The target is a farnesoic acid O-methyl transferase domain-containing protein from a Deltaproteobacteria bacterium.

Target sequence: MSGNQKRSRRRGTSSSALRSAPAGGRFGQASLLLLSAALMAACSRKEENLAAMPFFDDFNRAEFGPHWSGDPVWRIQDGEVTVAGAQNRPLWLRASLPDDSVIELTARSESPDGDIKFEIYGNGRDHASGYILIFGGWKNSISCIARLDEHGADRQELARPGMVEPGRSYRMKVVRRDKVLKWYVDGKLLLDYYDSEPLRGPGHDRFAFNDWAARLFFDDLRVRAATPQDP

Starting nanobody, numbered sequentially: EVQLVESGGGLVQAGESLRLSCAASGSISNVDAVGWYRQPPGKQREGVAAILRFDRIRYAESVKGRFAISKANAKNTVYLQMNSLRPEDTAVYYCKVDRDDDLYWGQGTQVTVSS

A model of the two together, with the target as the first chain:
């Protein structure tokens, strides 16, 4: 079995007979119309496979499944998401965030450098396509909320060295209402952020966990629409 | 290691302009960001303006339209033109270079805007 990769090829047969799909040569106008309809239906089904709101994931399983998209460096281990060395290749949730939302998650870092990070209202593909939230970044020296680039001077930051204790779990809650993000850690307001041009609409409706180098763990993600009773 | 020295601070009246300079001891052409932060009296340090990779520019909301950042790579110098100054712009202004995992800061220059 080993080394067959290959495929002990079905050498003589596979090439010509399959290509002759002569059925294709006999396709009338009806066959062409059916193919077009199937393509349109396939696009609709892809959109229907997005996770619905409210969303909850406790990661009590072996594989991520269809609601998550990311590099294989991201794994589930003992009921938690874990990663190291992702180098800003985020793990994206395949769901459309509400315009105003409450997002909760549990996170920890096993690194003295801290560097717990996640992204909200991005495009579902690229790092730094939305807001970037970093707890204990830059060798555990600052925390911030940044817009479209974590190095920008328009980020809101808190400079408090050593804020992330290695191995300690933190419960995080982010509330977006209109132009304001509020970020709580263990029930205490860490930072808020005002954006006069809020990131919303197409290309700004996805959530991701992220990582650069640190060994991070995430769990118990909850996402829902904000209500008037929320902060 | 990069050393940064700010200059151009001083006392001005509200509505006036001031230009800050930051001289770097090394190249600033290949960094993640170079820019300006400020610390108002009794408050935490906050971002003002930065030039990022590929010459993208970011400003804090409070200074958009009034301040302009620029750099001269050949001189390893970053500038901050501050127009329409307000009393709330009073702060120590720091130059910063963000290179990989390291942050480098200048010693700061005082800007005081009297009403």
């Amino acid at each position: 079995m080993s080394g067959n990769q290959k495929r002990s090829r079905r050498r003589g047969t596979s090439s010509s007979a399959l290509r002759s799909a002569p059925a294709g040569g006999r396709f009338g106008q009806a066959s062409l119309l059916l193919l077009s309809a199937a393509l349109m239906a396939a696009c609709s089904r892809k959109e229907e496979n997005l996770a619905a709101m409210p969303f909850f994931d406790d990661f009590n399983r072996a594989e991520f499944g269809p609601h998550w998209s990311g590099d294989p460096v991201w794994r589930i281990q003992d009921g938690e998401v874990t990663v190291a060395g992702a180098q800003n290749r985020p793990l994206w949730l395949r769901a459309s965030l509400p315009d105003d939302s409450v997002i909760e998650l549990t996170a920890r870092s096993e690194s003295p450098d801290g560097d717990i990070k996640f992204e909200i209202y991005g495009n579902g593909r690229d790092h730094a396509s939305g807001y970037i939230l970093i707890f204990g970044g830059w060798k555990n020296s600052i925390s911030c909320i940044a817009r479209l680039d974590e190095h920008g001077a328009d980020r809101q930051e808190l400079a408090r060295p050593g804020m992330v204790e290695p191995g300690r779990s933190y419960r995080m809650k982010v509330v977006r209402r209109d132009k304001v993000l509020k970020w709580y850690v263990d029930g205490k307001l860490l930072l808020d952020y005002y954006d006069s041009e809020p990131l919303r609409g197409p290309g700004h409706d996805r959530f991701a966990f992220n990582d650069w180098a640190a060994r991070l763990f995430f769990d118990d993600l909850r996402v829902r629409a904000a209500t008037p009773q929320d902060p | 290691e990069v050393q940064l020295v700010e200059s151009g601070g001083g006392l001005v009246q509200a509505g006036e302009s001031l230009r800050l300079s930051c001289a770097a001891s090394g190249s600033i052409s290949n960094v993640d960001a170079v820019g300006w932060y400020r610390q108002p009296p009794g408050k935490q340090r906050e971002g003002v303006a930065a030039i990022l990779r590929f010459d993208r520019i970011r400003y804090a909301e409070s200074v958009k339209g009034r301040f302009a950042i620029s750099k001269a790579n050949a001189k390893n110098t970053v500038y901050l033109q501050m127009n329409s100054l307000r009393p709330e712009d009073t702060a120590v202004y720091y130059c910063k270079v963000d290179r990989d995992d390291d942050l480098y800061w200048g010693q700061g220059t005082q800007v005081t805007v009297s009403s």

All structures and changes in binding described here are computed, not measured.

## Trial 1: D100G and D101M

In the binder's CDR3, D100 grazes target W138 and D101 rests against target K139. What follows from swapping both, as D100G and D101M?

The modelled interaction gets weaker, and the binder has no reliable placement. Lost negative charge near K139 or a floppier loop could be responsible, but the swaps cannot be judged separately.

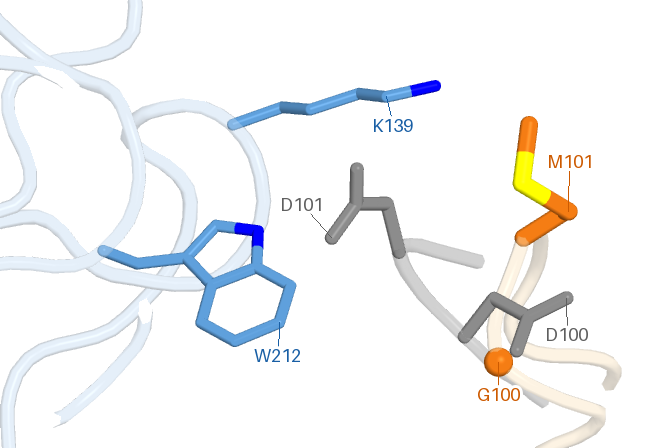
D100G and D101M, overlaid on the earlier pose near K139 and W212, with old side chains gray, new ones orange and target residues blue. The close-ups each come from a single predicted structure, whose polar contacts are dashed; the description keeps to bonds found in a majority of the models.

## Trial 2: I57L

Binder I57, in CDR2, makes no consistent contact with the target. Does I57L matter?

It is predicted to be deleterious, leaving the binding position uncertain. The contacts offer no explanation.

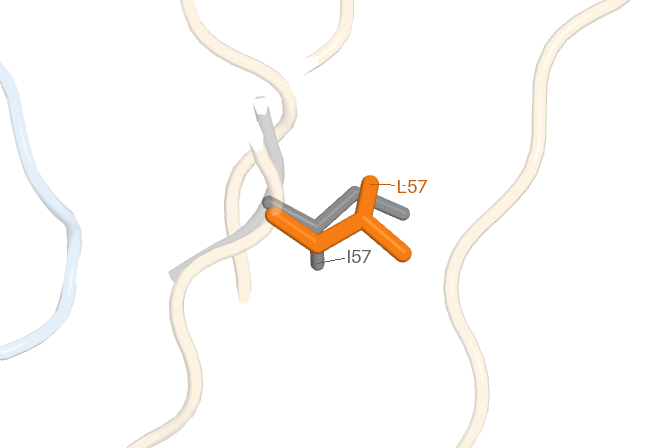
I57L, with no target residue close enough to draw.

## Trial 3: L103H

Binder L103, in CDR3, lies against target W138. How does L103H fare?

The modelled interaction weakens, and no dependable complex emerges. A polar ring may suit the tryptophan's surface less well than leucine does.

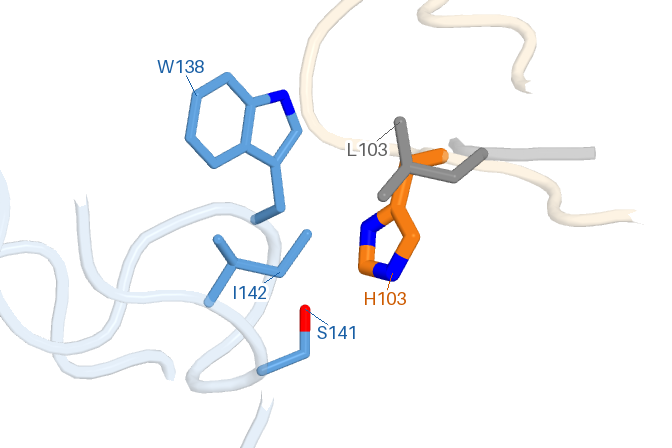
L103H beside target W138, S141 and I142.

## Trial 4: R56L

Binder R56, in CDR2, forms a salt bridge with target D149. What does R56L do?

This swap is predicted to be deleterious, with the binder's placement unresolved. Leucine cannot pair with a carboxylate, so the missing salt bridge is the likely cause.

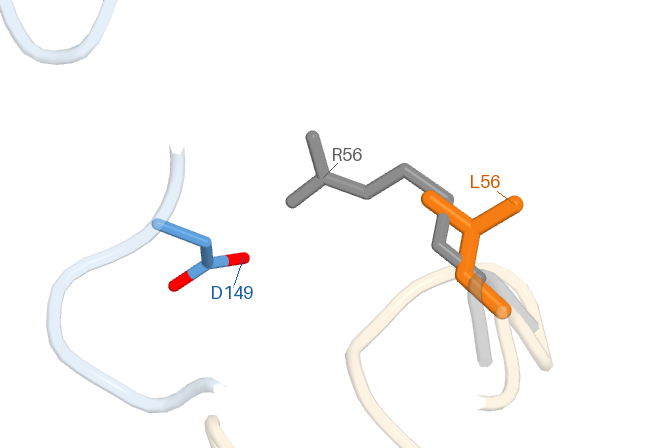
R56L beside target D149.

## Trial 5: A33S and L103M

Binder A33, in CDR1, just brushes target H151, while L103 meets target W138. What happens with A33S and L103M together?

The modelled interaction gets weaker, and no trustworthy pose is found. Serine adds polarity and methionine is more flexible than leucine, so either could disturb the fit.

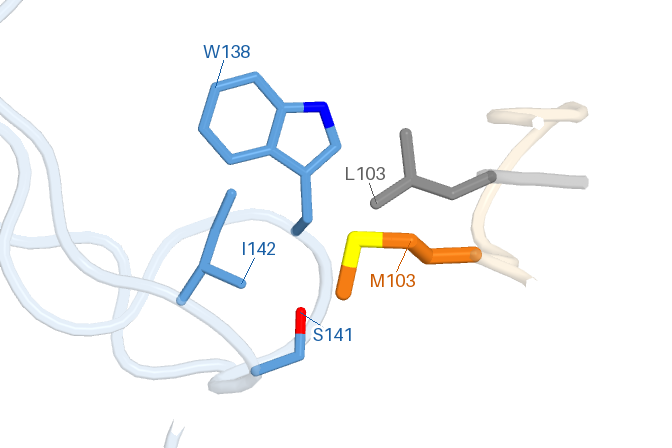
L103M beside target W138, S141 and I142.

## Trial 6: R58N

Binder R58, in CDR2, lies along target G152 and D154. What is the effect of R58N?

It is predicted to be beneficial, and this design becomes the running best. N58 keeps those contacts and adds hydrogen bonds to the backbone of target A153 and D154, and to the D154 side chain. A short amide that both donates and accepts hydrogen bonds probably matches this loop better than a long arginine.

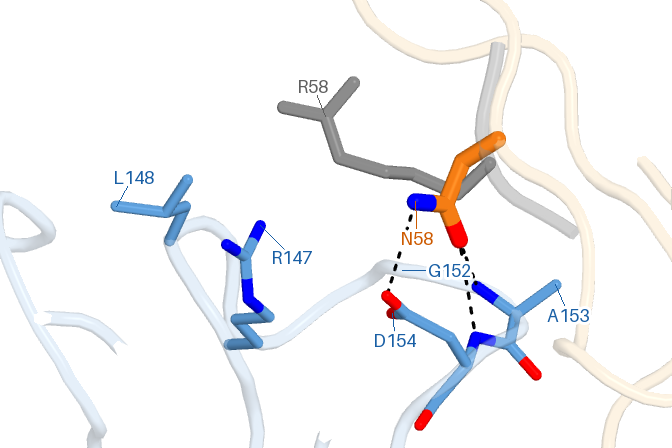
R58N beside target R147, L148, G152, A153 and D154.

## Trial 7: D55G

Binder D55, in CDR2, has no lasting contact with the target. How does the running best respond to D55G?

The modelled interaction becomes much weaker, with no convincing placement. Contacts do not account for this, though glycine might loosen the loop that presents binder L52, R56 and N58.

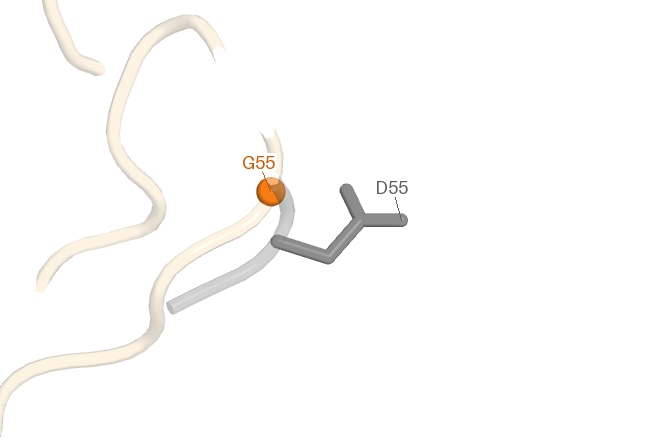
D55G, with no target residue near enough to show.

## Trial 8: Y59F and D98E

Binder Y59, in CDR2, skims target D154, and D98, in CDR3, hydrogen-bonds to target W138 and H151. What comes of Y59F with D98E?

The modelled interaction gets much stronger, and both swaps join R58N in the running best. F59 still only skims D154. E98 retains the hydrogen bonds, leans against W138 and forms a salt bridge with target R155, while binder L103 now also reaches target I142. Glutamate's extra length is a plausible explanation, although neither swap is tested alone.

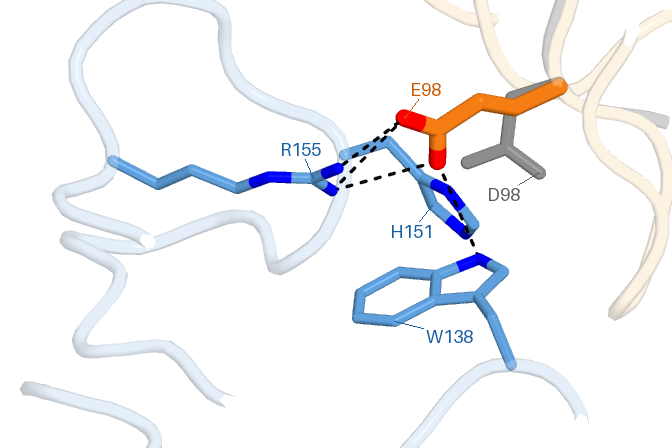
D98E beside target W138, H151 and R155.

## Trial 9: A33P and D101P

Binder A33 lightly touches target H151. Binder D101 contacts target K139 and sits near the like-charged target D113. What do A33P and D101P do?

The pair is predicted to be strongly deleterious, and the pose becomes uncertain. Proline restricts the backbone and removes its amide hydrogen, which could distort either loop.

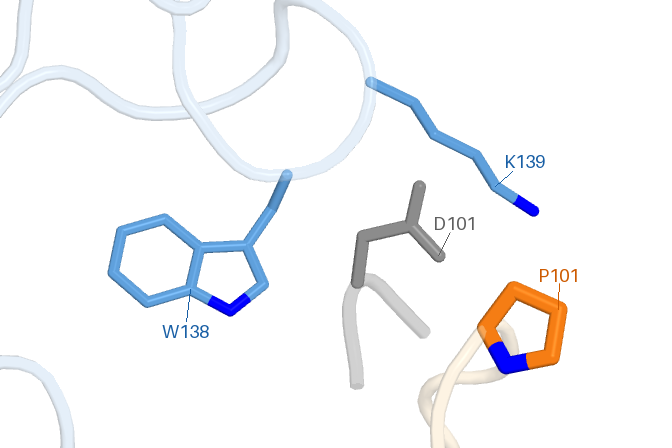
D101P, overlaid on the earlier pose near target W138 and K139.

## Trial 10: D32S and A33Q

In CDR1, binder D32 rests on target H151, and A33 grazes the same residue. How do D32S and A33Q fare together?

A much weaker modelled interaction results, without a reliable pose. Serine may give up useful contact with H151, or glutamine may crowd it; this trial cannot distinguish the two.

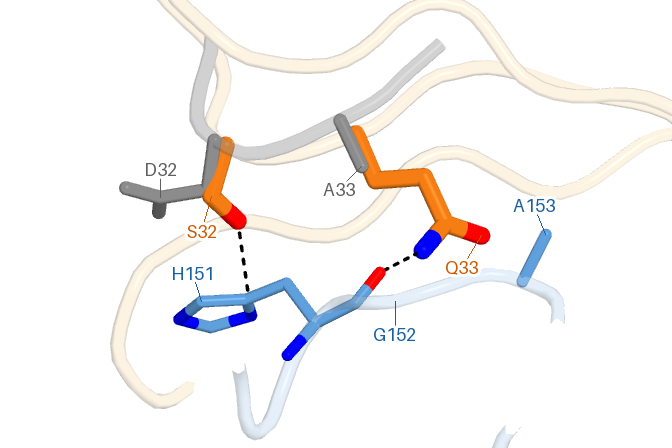
D32S and A33Q beside target H151, G152 and A153.

## Trial 11: D101S

Binder D101 lies against target K139, with the negative charge of target D113 nearby. What does D101S change?

It is predicted to be neutral, so the running best keeps D101. Serine maintains the K139 contact and removes the like-charge pairing. Relief from repulsion may offset lost attraction to the lysine, or the charge here may simply matter little.

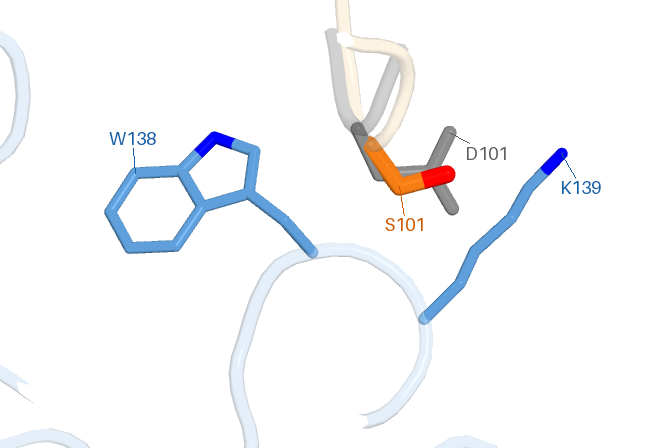
D101S beside target W138 and K139.

## Trial 12: N58I

Binder N58 touches target G152 and hydrogen-bonds to A153 and D154. What follows from N58I?

The modelled interaction weakens sharply. I58 keeps only a contact with D154, and its side chain cannot form hydrogen bonds. Together with trial 6, this suggests that the position depends on well-placed polar groups.

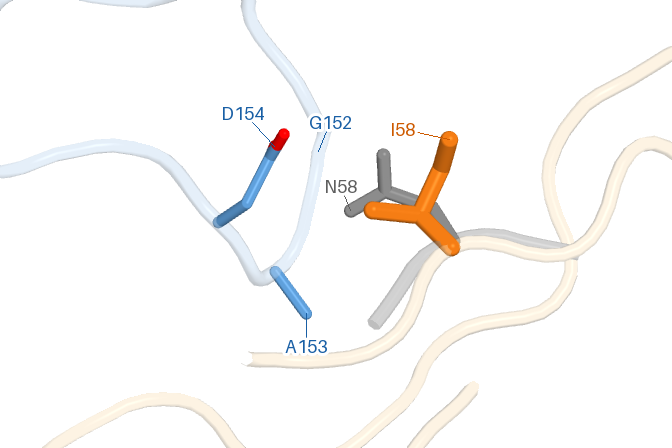
N58I beside target G152, A153 and D154.

## Trial 13: A33L

Binder A33 makes only glancing contact with target H151. What does A33L do on its own?

It is predicted to be strongly deleterious. L33 makes fuller contact with H151, but hydrogen bonds are lost between binder Y37 and target R155, and between binder E98 and target W138. Binder D101 also moves away from target D113. The extra bulk probably shifts the binder out of register.

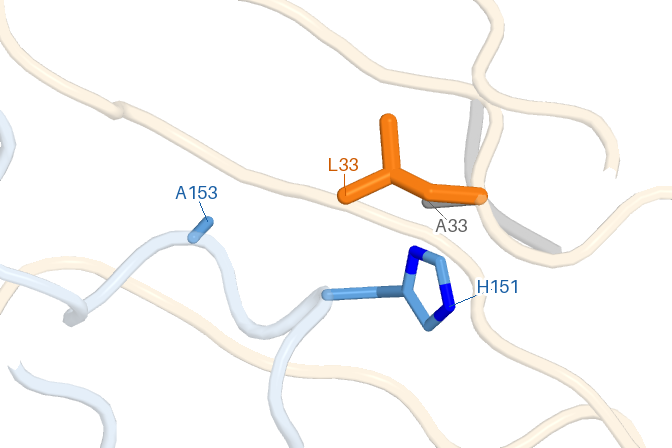
A33L beside target H151 and A153.

## Trial 14: L52A

Binder L52, in CDR2, nestles against target D149, H151 and G152. What is the effect of L52A?

The modelled interaction gets far weaker. A52 scarcely reaches D149, and the hydrogen bonds from binder Y37 to target R155 and from binder N58 to target D154 disappear. Leucine's bulk seems to seat the target loop so that these bonds can form.

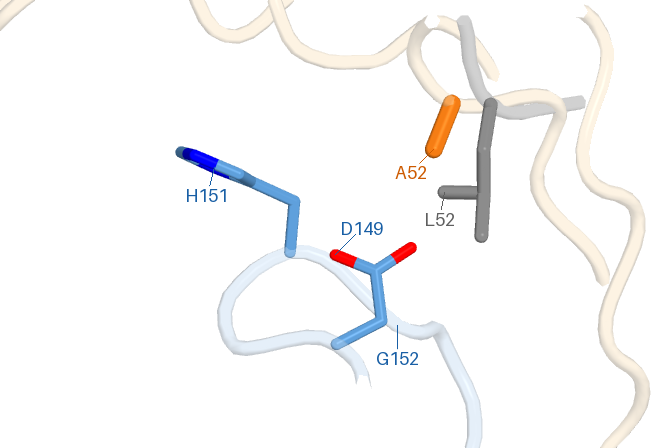
L52A beside target D149, H151 and G152.

## What the predictions favor

The best design overall carries R58N, Y59F and D98E. Its interface is confidently modelled, and its predicted binding is much stronger than that of the starting nanobody.

Final sequence: EVQLVESGGGLVQAGESLRLSCAASGSISNVDAVGWYRQPPGKQREGVAAILRFDRINFAESVKGRFAISKANAKNTVYLQMNSLRPEDTAVYYCKVERDDDLYWGQGTQVTVSS

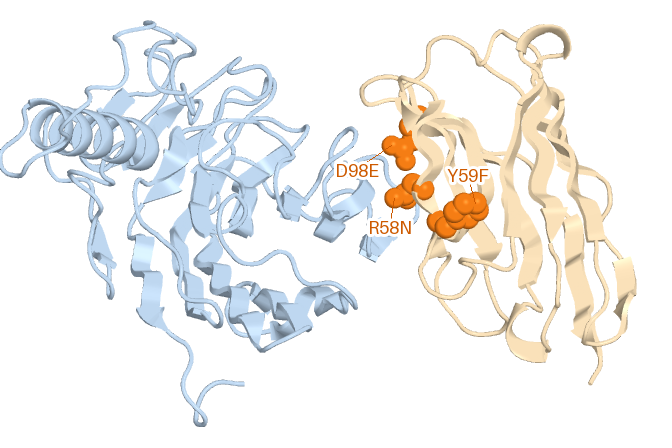
The final complex, with the target pale blue, the binder pale orange and side chains that differ from the start as orange spheres.

Along the target loop from D149 to R155, the predictions favor leucine's bulk at binder position 52, a positive charge at 56 facing D149, and a short amide at 58 for A153 and D154. Binder D32 meets H151, and framework Y37 hydrogen-bonds to R155.

In CDR3, they favor glutamate at 98, adopted together with F59, linking target W138, H151 and R155. Leucine at 103 covers target W138 and I142, and binder D102 pairs with target K139. Position 101 accepts either aspartate or serine.

The predictions argue against bulk at 33, shrinking 52, nonpolar replacements at 56 or 58, and histidine at 103. They also favor keeping D55 and I57, even though neither makes steady contact with the target.